Interviewer: The target is an alpha/beta hydrolase from Streptosporangiales.

Target sequence: MTPGTVVLLHSPHGAADGWGDLPEMLRSYGLDVIAPDVPDAAGPRYVARASLVIAATDPSVPLVLVGHGAAGPLLPAVALAQRAAHRGVGGYVFVDADLPRPRRGHEHDHEEGHGEPPAPVPADWPDAPCGYLWTHADRTAGSAERERSVREARLRGWTVVEHEPPAAAAQSLSELIATL

Starting minibinder: SSEEDELRRIIVEVEGREFLVYYDKEEKRVVFEFADGDSIPLEDLRKPHKKYGGKLSIKKVLEFTAIGLAKFKLAQ

A model of the two together, with the target as the first chain:
């Protein structure tokens, strides 16, 4: 697809400058890109603040929401806020990210102590094509978690692109967005 | 100012319930009452609005976003 605007959503507690030169590289490929800066927020607060910044820019639709790391589970909520403002979301890309997990109900959602439960996600999500970009940039203690997320993305039938550094991560992302 | 007066009290209705957003003039922050008092400096909306040439008024930005956040809250 050809997006109206690519929205780059950094990990919670990160910042937009963590994207480095990626936004400018995507723009050099002819994409319209915004990278909202939402420091010091997570969970519902991140969703609220990111949604406000996106709305304030009045971006051309359809949007493609690109989430890094822990922003991944928050993308469905951000999309809901955009659709309430009559902005279409035409795709999702997860970059080295955790995945949203739709909840079935509130009782018996509780899992024993392996970590925090996943953020709530609408039962009818996904509502647009999804893709996953695995860059291997996170080669530390988080690599096993990334492998599980990539495996899950494949099980969901998403297009998964595995990219080895260096500079072509932006090209891989652009090509993945085009295939959505 | 006239913009600040427009932001003083914004109510959106979602699924028969009212949700309040308001501007705190002393703190210069917009407050989402239904989100545990979460707030954002008004300037943090004005800067990207100006930078990217947003065409919606700040009031409309707040109204549409509040509707979306309220829908998210009700789905939990």
């Amino acid at each position: 697809m050809t997006p109206g605007t690519v929205v780059l959503l950094h990990s919670p507690h990160g910042a937009a400058d963590g994207w480095g030169d990626l936004p400018e590289m995507l723009r050099s490929y002819g994409l319209d890109v915004i990278a909202p800066d939402v420091p010091d927020a997570a969970g519902p607060r991140y969703v609220a603040r990111a949604s406000l910044v996106i709305a304030a820019t009045d971006p051309s639709v359809p949007l493609v929401l690109v989430g890094h790391g822990a922003a991944g589970p928050l993308l469905p909520a951000v999309a809901l806020a955009q659709r309430a403002a009559h902005r279409g979301v035409g795709g999702y890309v997860f970059v080295d990210a955790d995945l949203p997990r739709p909840r079935r109900g509130h009782e018996h959602d509780h899992e024993e102590g392996h970590g925090e439960p996943p953020a709530p996600v609408p039962a009818d999500w996904p509502d647009a094509p999804c893709g996953y970009l695995w860059t291997h940039a996170d080669r530390t203690a988080g690599s096993a978690e990334r492998e599980r997320s990539v495996r899950e993305a494949r099980l969901r039938g998403w297009t998964v692109v595995e990219h080895e550094p260096p500079a072509a991560a932006a090209q891989s992302l652009s090509e993945l967005i085009a295939t959505l | 100012s006239s913009e600040e007066d427009e932001l003083r009290r914004i109510i959106v209705e979602v699924e028969g319930r009212e949700f309040l957003v308001y501007y705190d003039k002393e703190e210069k922050r917009v407050v989402f009452e239904f989100a545990d008092g979460d707030s954002i400096p008004l300037e943090d909306l004005r800067k990207p609005h100006k930078k990217y040439g947003g065409k919606l008024s700040i009031k409309k930005v707040l109204e549409f976003t509040a509707i979306g956040l309220a829908k998210f809250k009700l789905a939990q």

Designer: All structures and effects here are computed predictions, not experimental measurements.

Interviewer: What does Asp38Phe, in a binder loop, do in the first round?

Designer: It is expected to enhance affinity greatly. Aspartate forms salt bridges with the target's Arg45 and Arg49, whereas phenylalanine lies against both and also reaches Ala48 and Leu52. Binder Asp44 gains a salt bridge to Arg49, while binder Ser39 loses its backbone hydrogen bond there. Covering this helix with a ring is probably worth more than the original charge pairing. This variant becomes the running best.

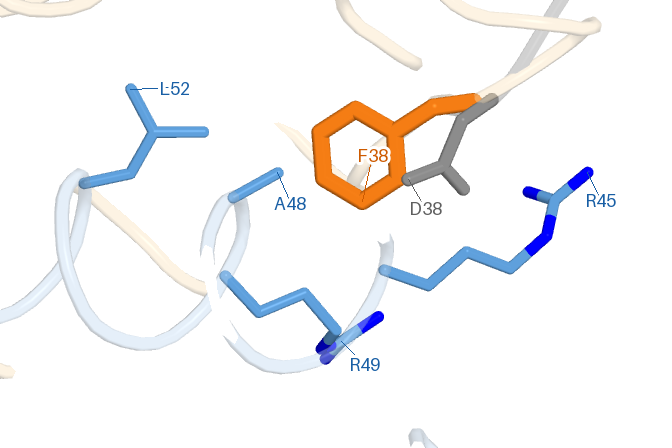
Asp38Phe, with the old side chain in gray, the new one in orange, and target Arg45, Ala48, Arg49 and Leu52 in blue. Only one of the repeated predictions is pictured each time, with dashes for its possible hydrogen bonds; the text goes by what most predictions agree on, which may be fewer bonds.

Interviewer: With Phe38 in place, what about Leu69Gly in the binder's third helix?

Designer: Predicted affinity falls sharply. Leucine rests on target Ala48, and with glycine the binder has no reliable placement. Glycine removes the side chain and may also loosen the helix.

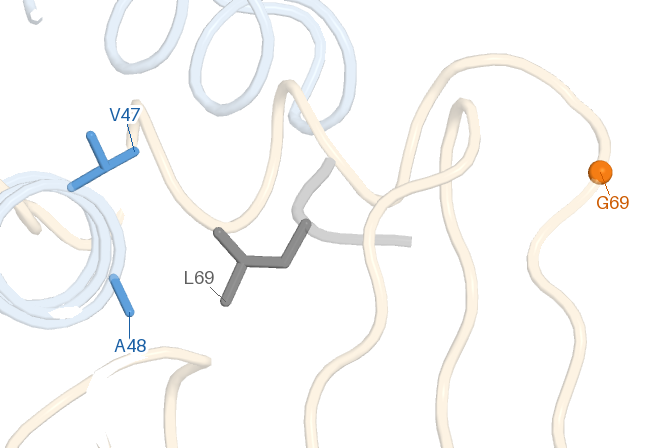
Leu69Gly, laid onto the earlier pose, beside target Val47 and Ala48.

Interviewer: And His49Leu, in the second helix?

Designer: That is expected to reduce affinity greatly. Leucine touches target Ala56 as histidine does, but binder Val61 loses its contact with that alanine, and binder Lys55 loses its backbone hydrogen bond to target Asp58. Histidine may help seat its neighbours.

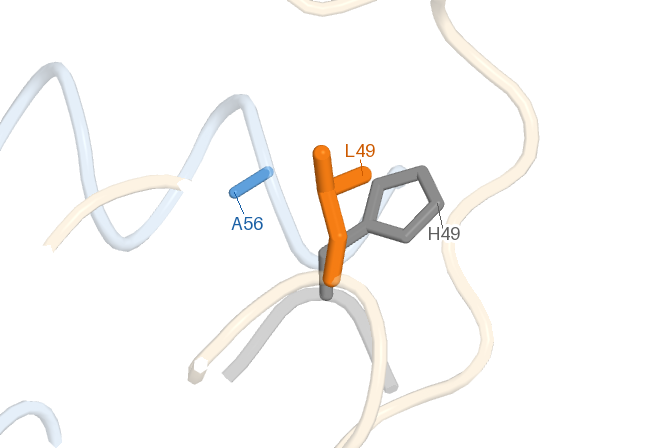
His49Leu beside target Ala56.

Interviewer: How does His49Asn compare with the running best?

Designer: It also brings a large drop in predicted affinity. Asparagine gives up the Ala56 contact and finds no lasting partner on the target. Since neither a nonpolar nor a small polar replacement serves, histidine's particular shape may matter.

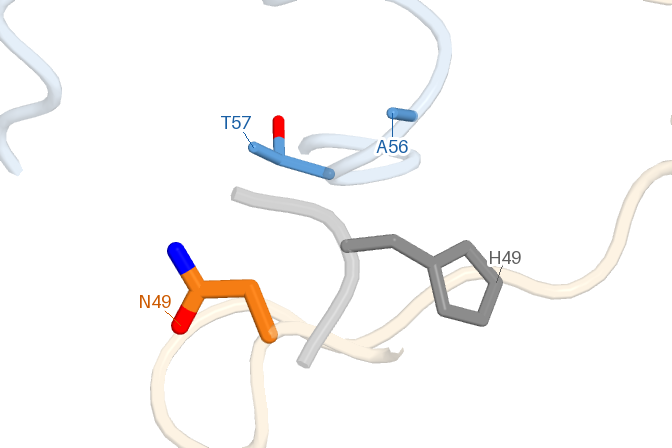
His49Asn with target Ala56 and Thr57.

Interviewer: What happens with Leu56Val, in a binder loop?

Designer: Affinity is expected to be much reduced. Both side chains sit against target Asp58, so the contacts leave the loss unexplained.

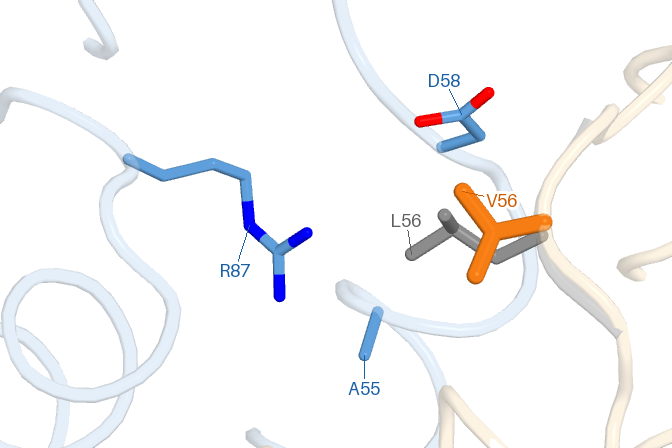
Leu56Val among target Ala55, Asp58 and Arg87.

Interviewer: And next door, Lys55Asn?

Designer: This mutation is expected to reduce affinity, though less severely. The backbone hydrogen bond to target Asp58 survives, so again the contacts offer no clear cause. Lys55 stays.

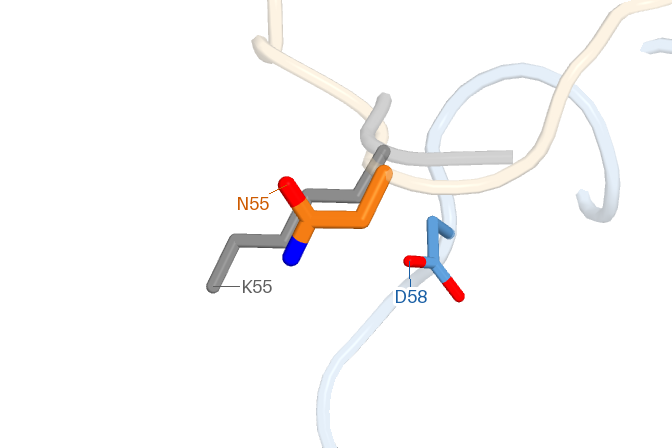
Lys55Asn next to target Asp58.

Interviewer: Back in the third helix, what does Leu69Met do?

Designer: It lowers modelled affinity steeply. The binder sits differently, with methionine only grazing target Ala55 and Ala56, away from leucine's partner Ala48. Being hydrophobic is apparently not enough here, and leucine's branched shape may fit better.

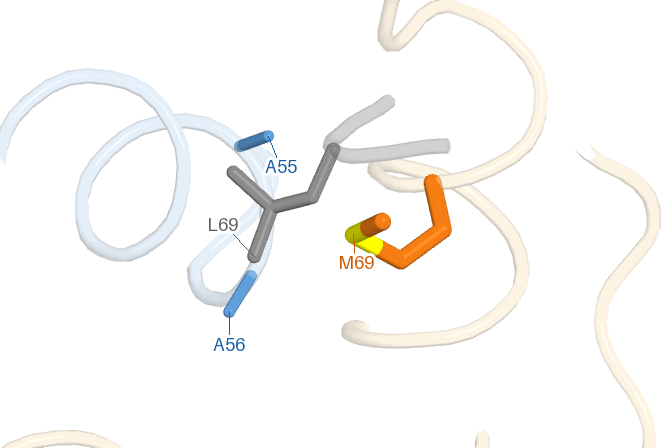
Leu69Met near target Ala55 and Ala56, with the old binder laid onto the new pose.

Interviewer: What about the loop mutation Gly37Ser?

Designer: A large reduction in affinity is expected. Glycine has no persistent target contact, yet with serine the binding arrangement becomes uncertain. Perhaps the loop carrying Phe38 needs a backbone turn that glycine makes more easily.

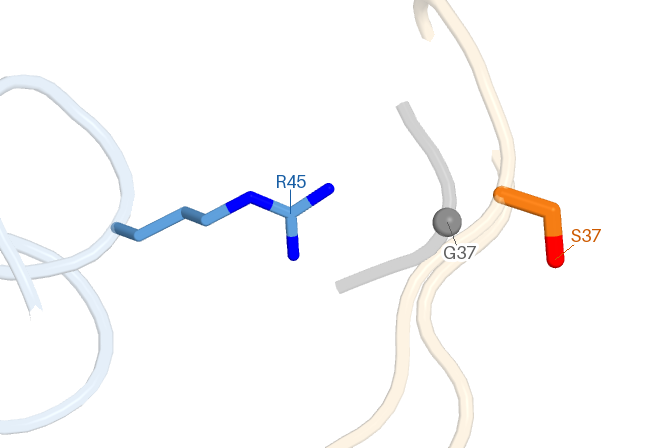
Gly37Ser, superimposed on the earlier pose, near target Arg45.

Interviewer: How does Leu62Trp fare in the third helix?

Designer: Computed affinity drops a long way. Leucine only brushes target Leu52, and the tryptophan variant has no dependable docking position. The bulky ring may crowd the interface or the binder's own core.

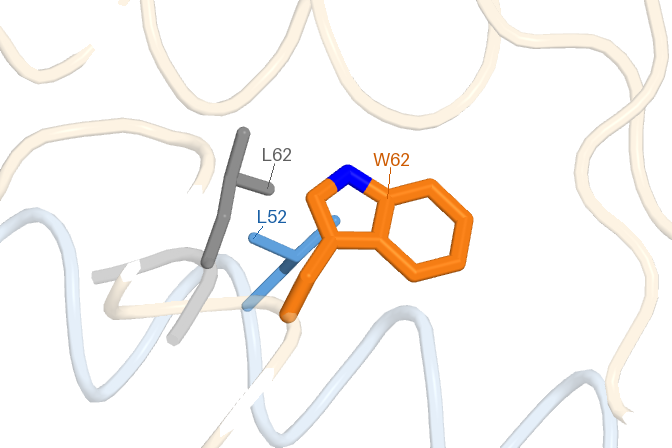
Leu62Trp with target Leu52.

Interviewer: And Leu45Arg, in the second helix?

Designer: It is expected to reduce affinity sharply. Leucine nestles against target Leu52, while arginine leaves the complex poorly defined. A positive charge plausibly suits neither that nonpolar patch nor the nearby target Arg49.

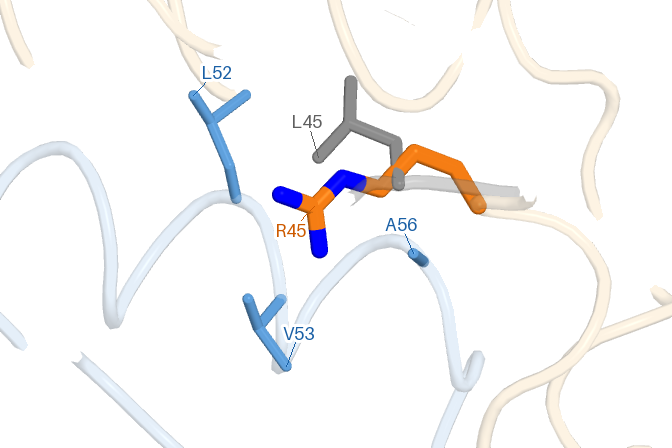
Leu45Arg, laid onto the earlier pose, with target Leu52, Val53 and Ala56.

Interviewer: What comes of Val61Phe, in the third helix?

Designer: Much weaker binding is predicted. Valine fits against target Ala55 and Ala56, and with phenylalanine no convincing arrangement emerges. Such small target residues let the binder come close, probably leaving too little room for a ring.

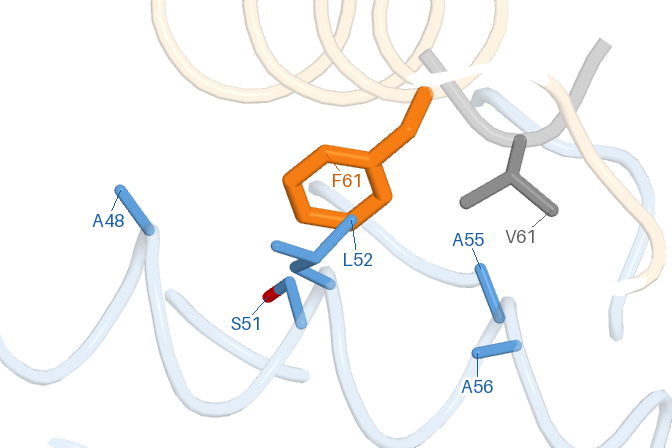
Val61Phe with target Ala48, Ser51, Leu52, Ala55 and Ala56.

Interviewer: What does the round with Leu69Glu show?

Designer: Expected affinity is greatly reduced. The binder can no longer be placed with confidence, possibly because a charge is costly to bury where leucine meets target Ala48. Glycine, methionine and glutamate all fall well short of leucine.

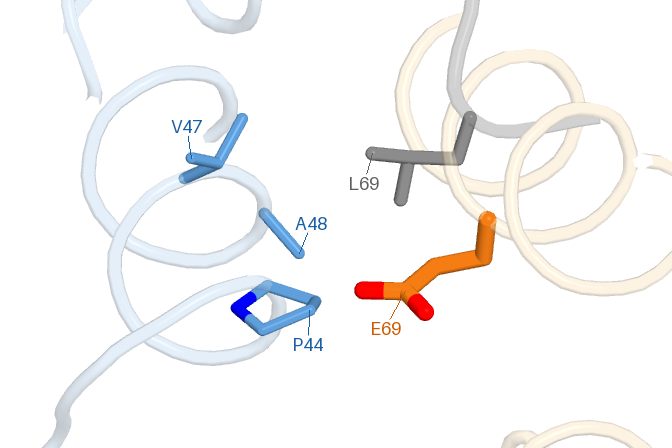
Leu69Glu with target Pro44, Val47 and Ala48.

Interviewer: And Phe32Leu, in a binder loop?

Designer: That cuts predicted affinity heavily. Phenylalanine leans on target Leu52, but leucine keeps no regular contact and the binder shifts to another pose. The ring may help support the binding face. The running best still carries only Asp38Phe.

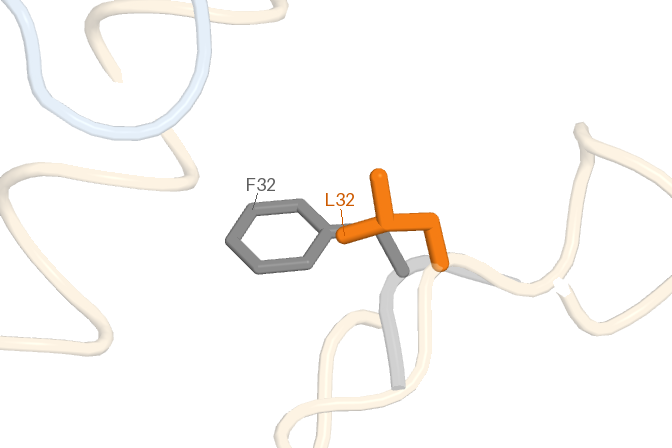
Phe32Leu, with the old binder laid onto the new pose and no target residue close enough to draw.

Interviewer: What about Phe64Ser, in the third helix?

Designer: It is expected to enhance affinity. Phenylalanine presses on target Ala85, whereas serine just skims Ala55 and Ala85. Elsewhere, binder Tyr52 gains a hydrogen bond to the backbone of target Ala35. Removing bulk may let the binder settle more comfortably. Ser64 joins Phe38 in the running best.

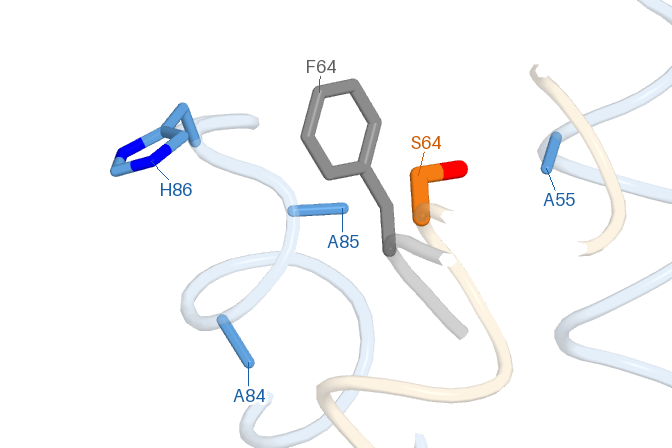
Phe64Ser with target Ala55, Ala84, Ala85 and His86.

Interviewer: On that background, what does Pro48Ile do in the second helix?

Designer: Enhanced affinity is predicted. Both residues contact target Val53, but now binder Tyr52 reaches it too, and binder Asp36 meets target Pro44 and forms a salt bridge with Arg45. In exchange, binder Phe32 loses its contact with target Leu52, Phe38 its contact with Arg45, and Asp44 its salt bridge with Arg49. Replacing proline may relax the helix and so redistribute the contacts. Ile48 is carried forward.

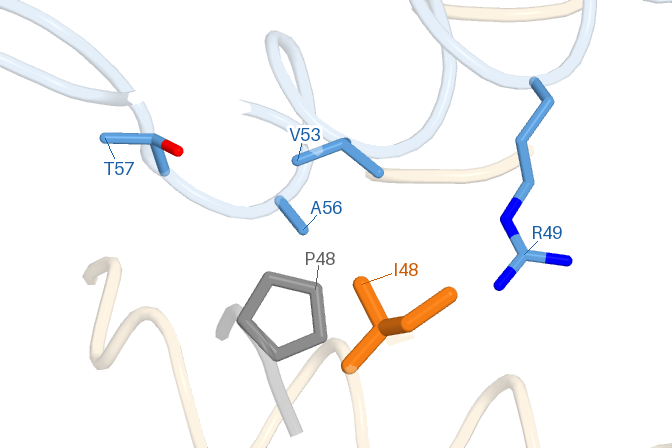
Pro48Ile with target Arg49, Val53, Ala56 and Thr57.

Interviewer: And Asp44Glu, in the same helix?

Designer: Affinity is expected to be essentially unchanged. Aspartate now has no stable target partner, and the longer glutamate reaches Arg49 to form a salt bridge, but binder Phe72 loses touch with target Ala119. These changes may cancel, or an exposed bridge may add little. The running best keeps Asp44.

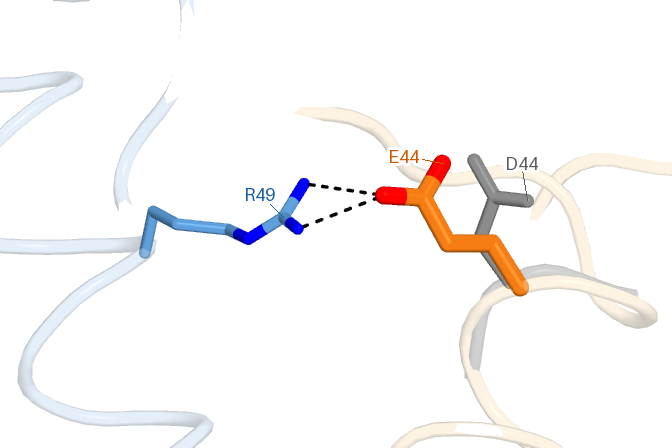
Asp44Glu beside target Arg49.

Interviewer: How does Val61Asp turn out in the third helix?

Designer: It is expected to reduce affinity. Aspartate still lies against target Ala55 and Ala56. Binder Phe38 and Asp44 recover their links to target Arg45 and Arg49 respectively, while binder Asp36 parts from target Pro44. The likely cost is a charge against nonpolar alanines. Taken with Val61Phe, this suggests the position needs something both compact and hydrophobic.

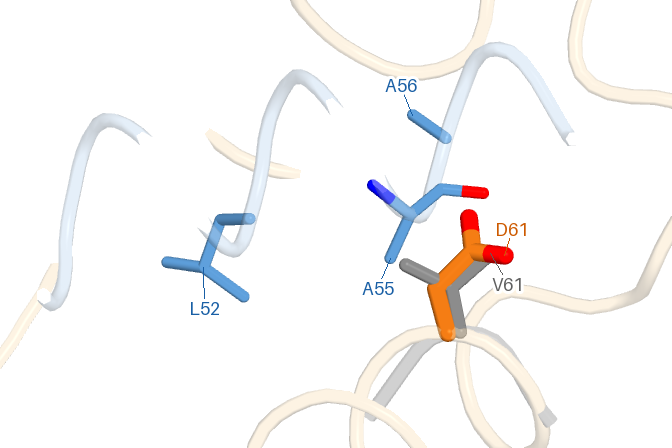
Val61Asp with target Leu52, Ala55 and Ala56.

Interviewer: Which design ranks highest overall?

Designer: The one combining Asp38Phe, Pro48Ile and Phe64Ser. Its interface is confidently modelled, and its predicted affinity is far above that of the starting design.

Its sequence: SSEEDELRRIIVEVEGREFLVYYDKEEKRVVFEFADGFSIPLEDLRKIHKKYGGKLSIKKVLESTAIGLAKFKLAQ

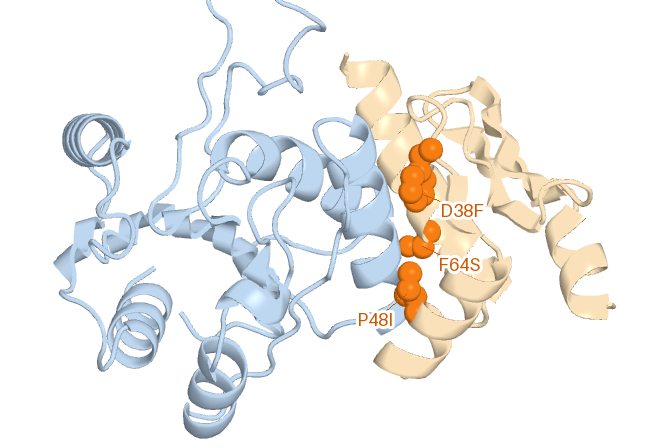
The whole complex, with the target in pale blue, the binder in pale orange, and the side chains from Asp38Phe, Pro48Ile and Phe64Ser as orange spheres.

Interviewer: So what does this target want from a binder?

Designer: The predictions favor a closely fitted, mostly hydrophobic cover for the target helix running from Pro44 to Thr57. Binder Phe38, Ile40, Leu45 and Thr65 gather around target Leu52, with the aromatic ring at 38 giving the largest gain. Leucine at 69 suits target Val47 and Ala48, a compact valine at 61 suits Ala55 and Ala56, and binder Ile48 and Tyr52 cover target Val53. Binder Phe72 extends the interface to target Ala77, Ala119 and Pro120.

Polar side chains have a place too: binder Asp36 pairs with target Arg45, and the small Ser64 hydrogen-bonds to target Arg87 in the best design. The predictions also favor keeping the binder's Phe32, Gly37, His49, Lys55 and Leu56, even where direct contacts do not show why. They argue against charges at binder positions 45, 61 and 69, against large rings at 61, 62 and 64, and against assuming that another salt bridge will help.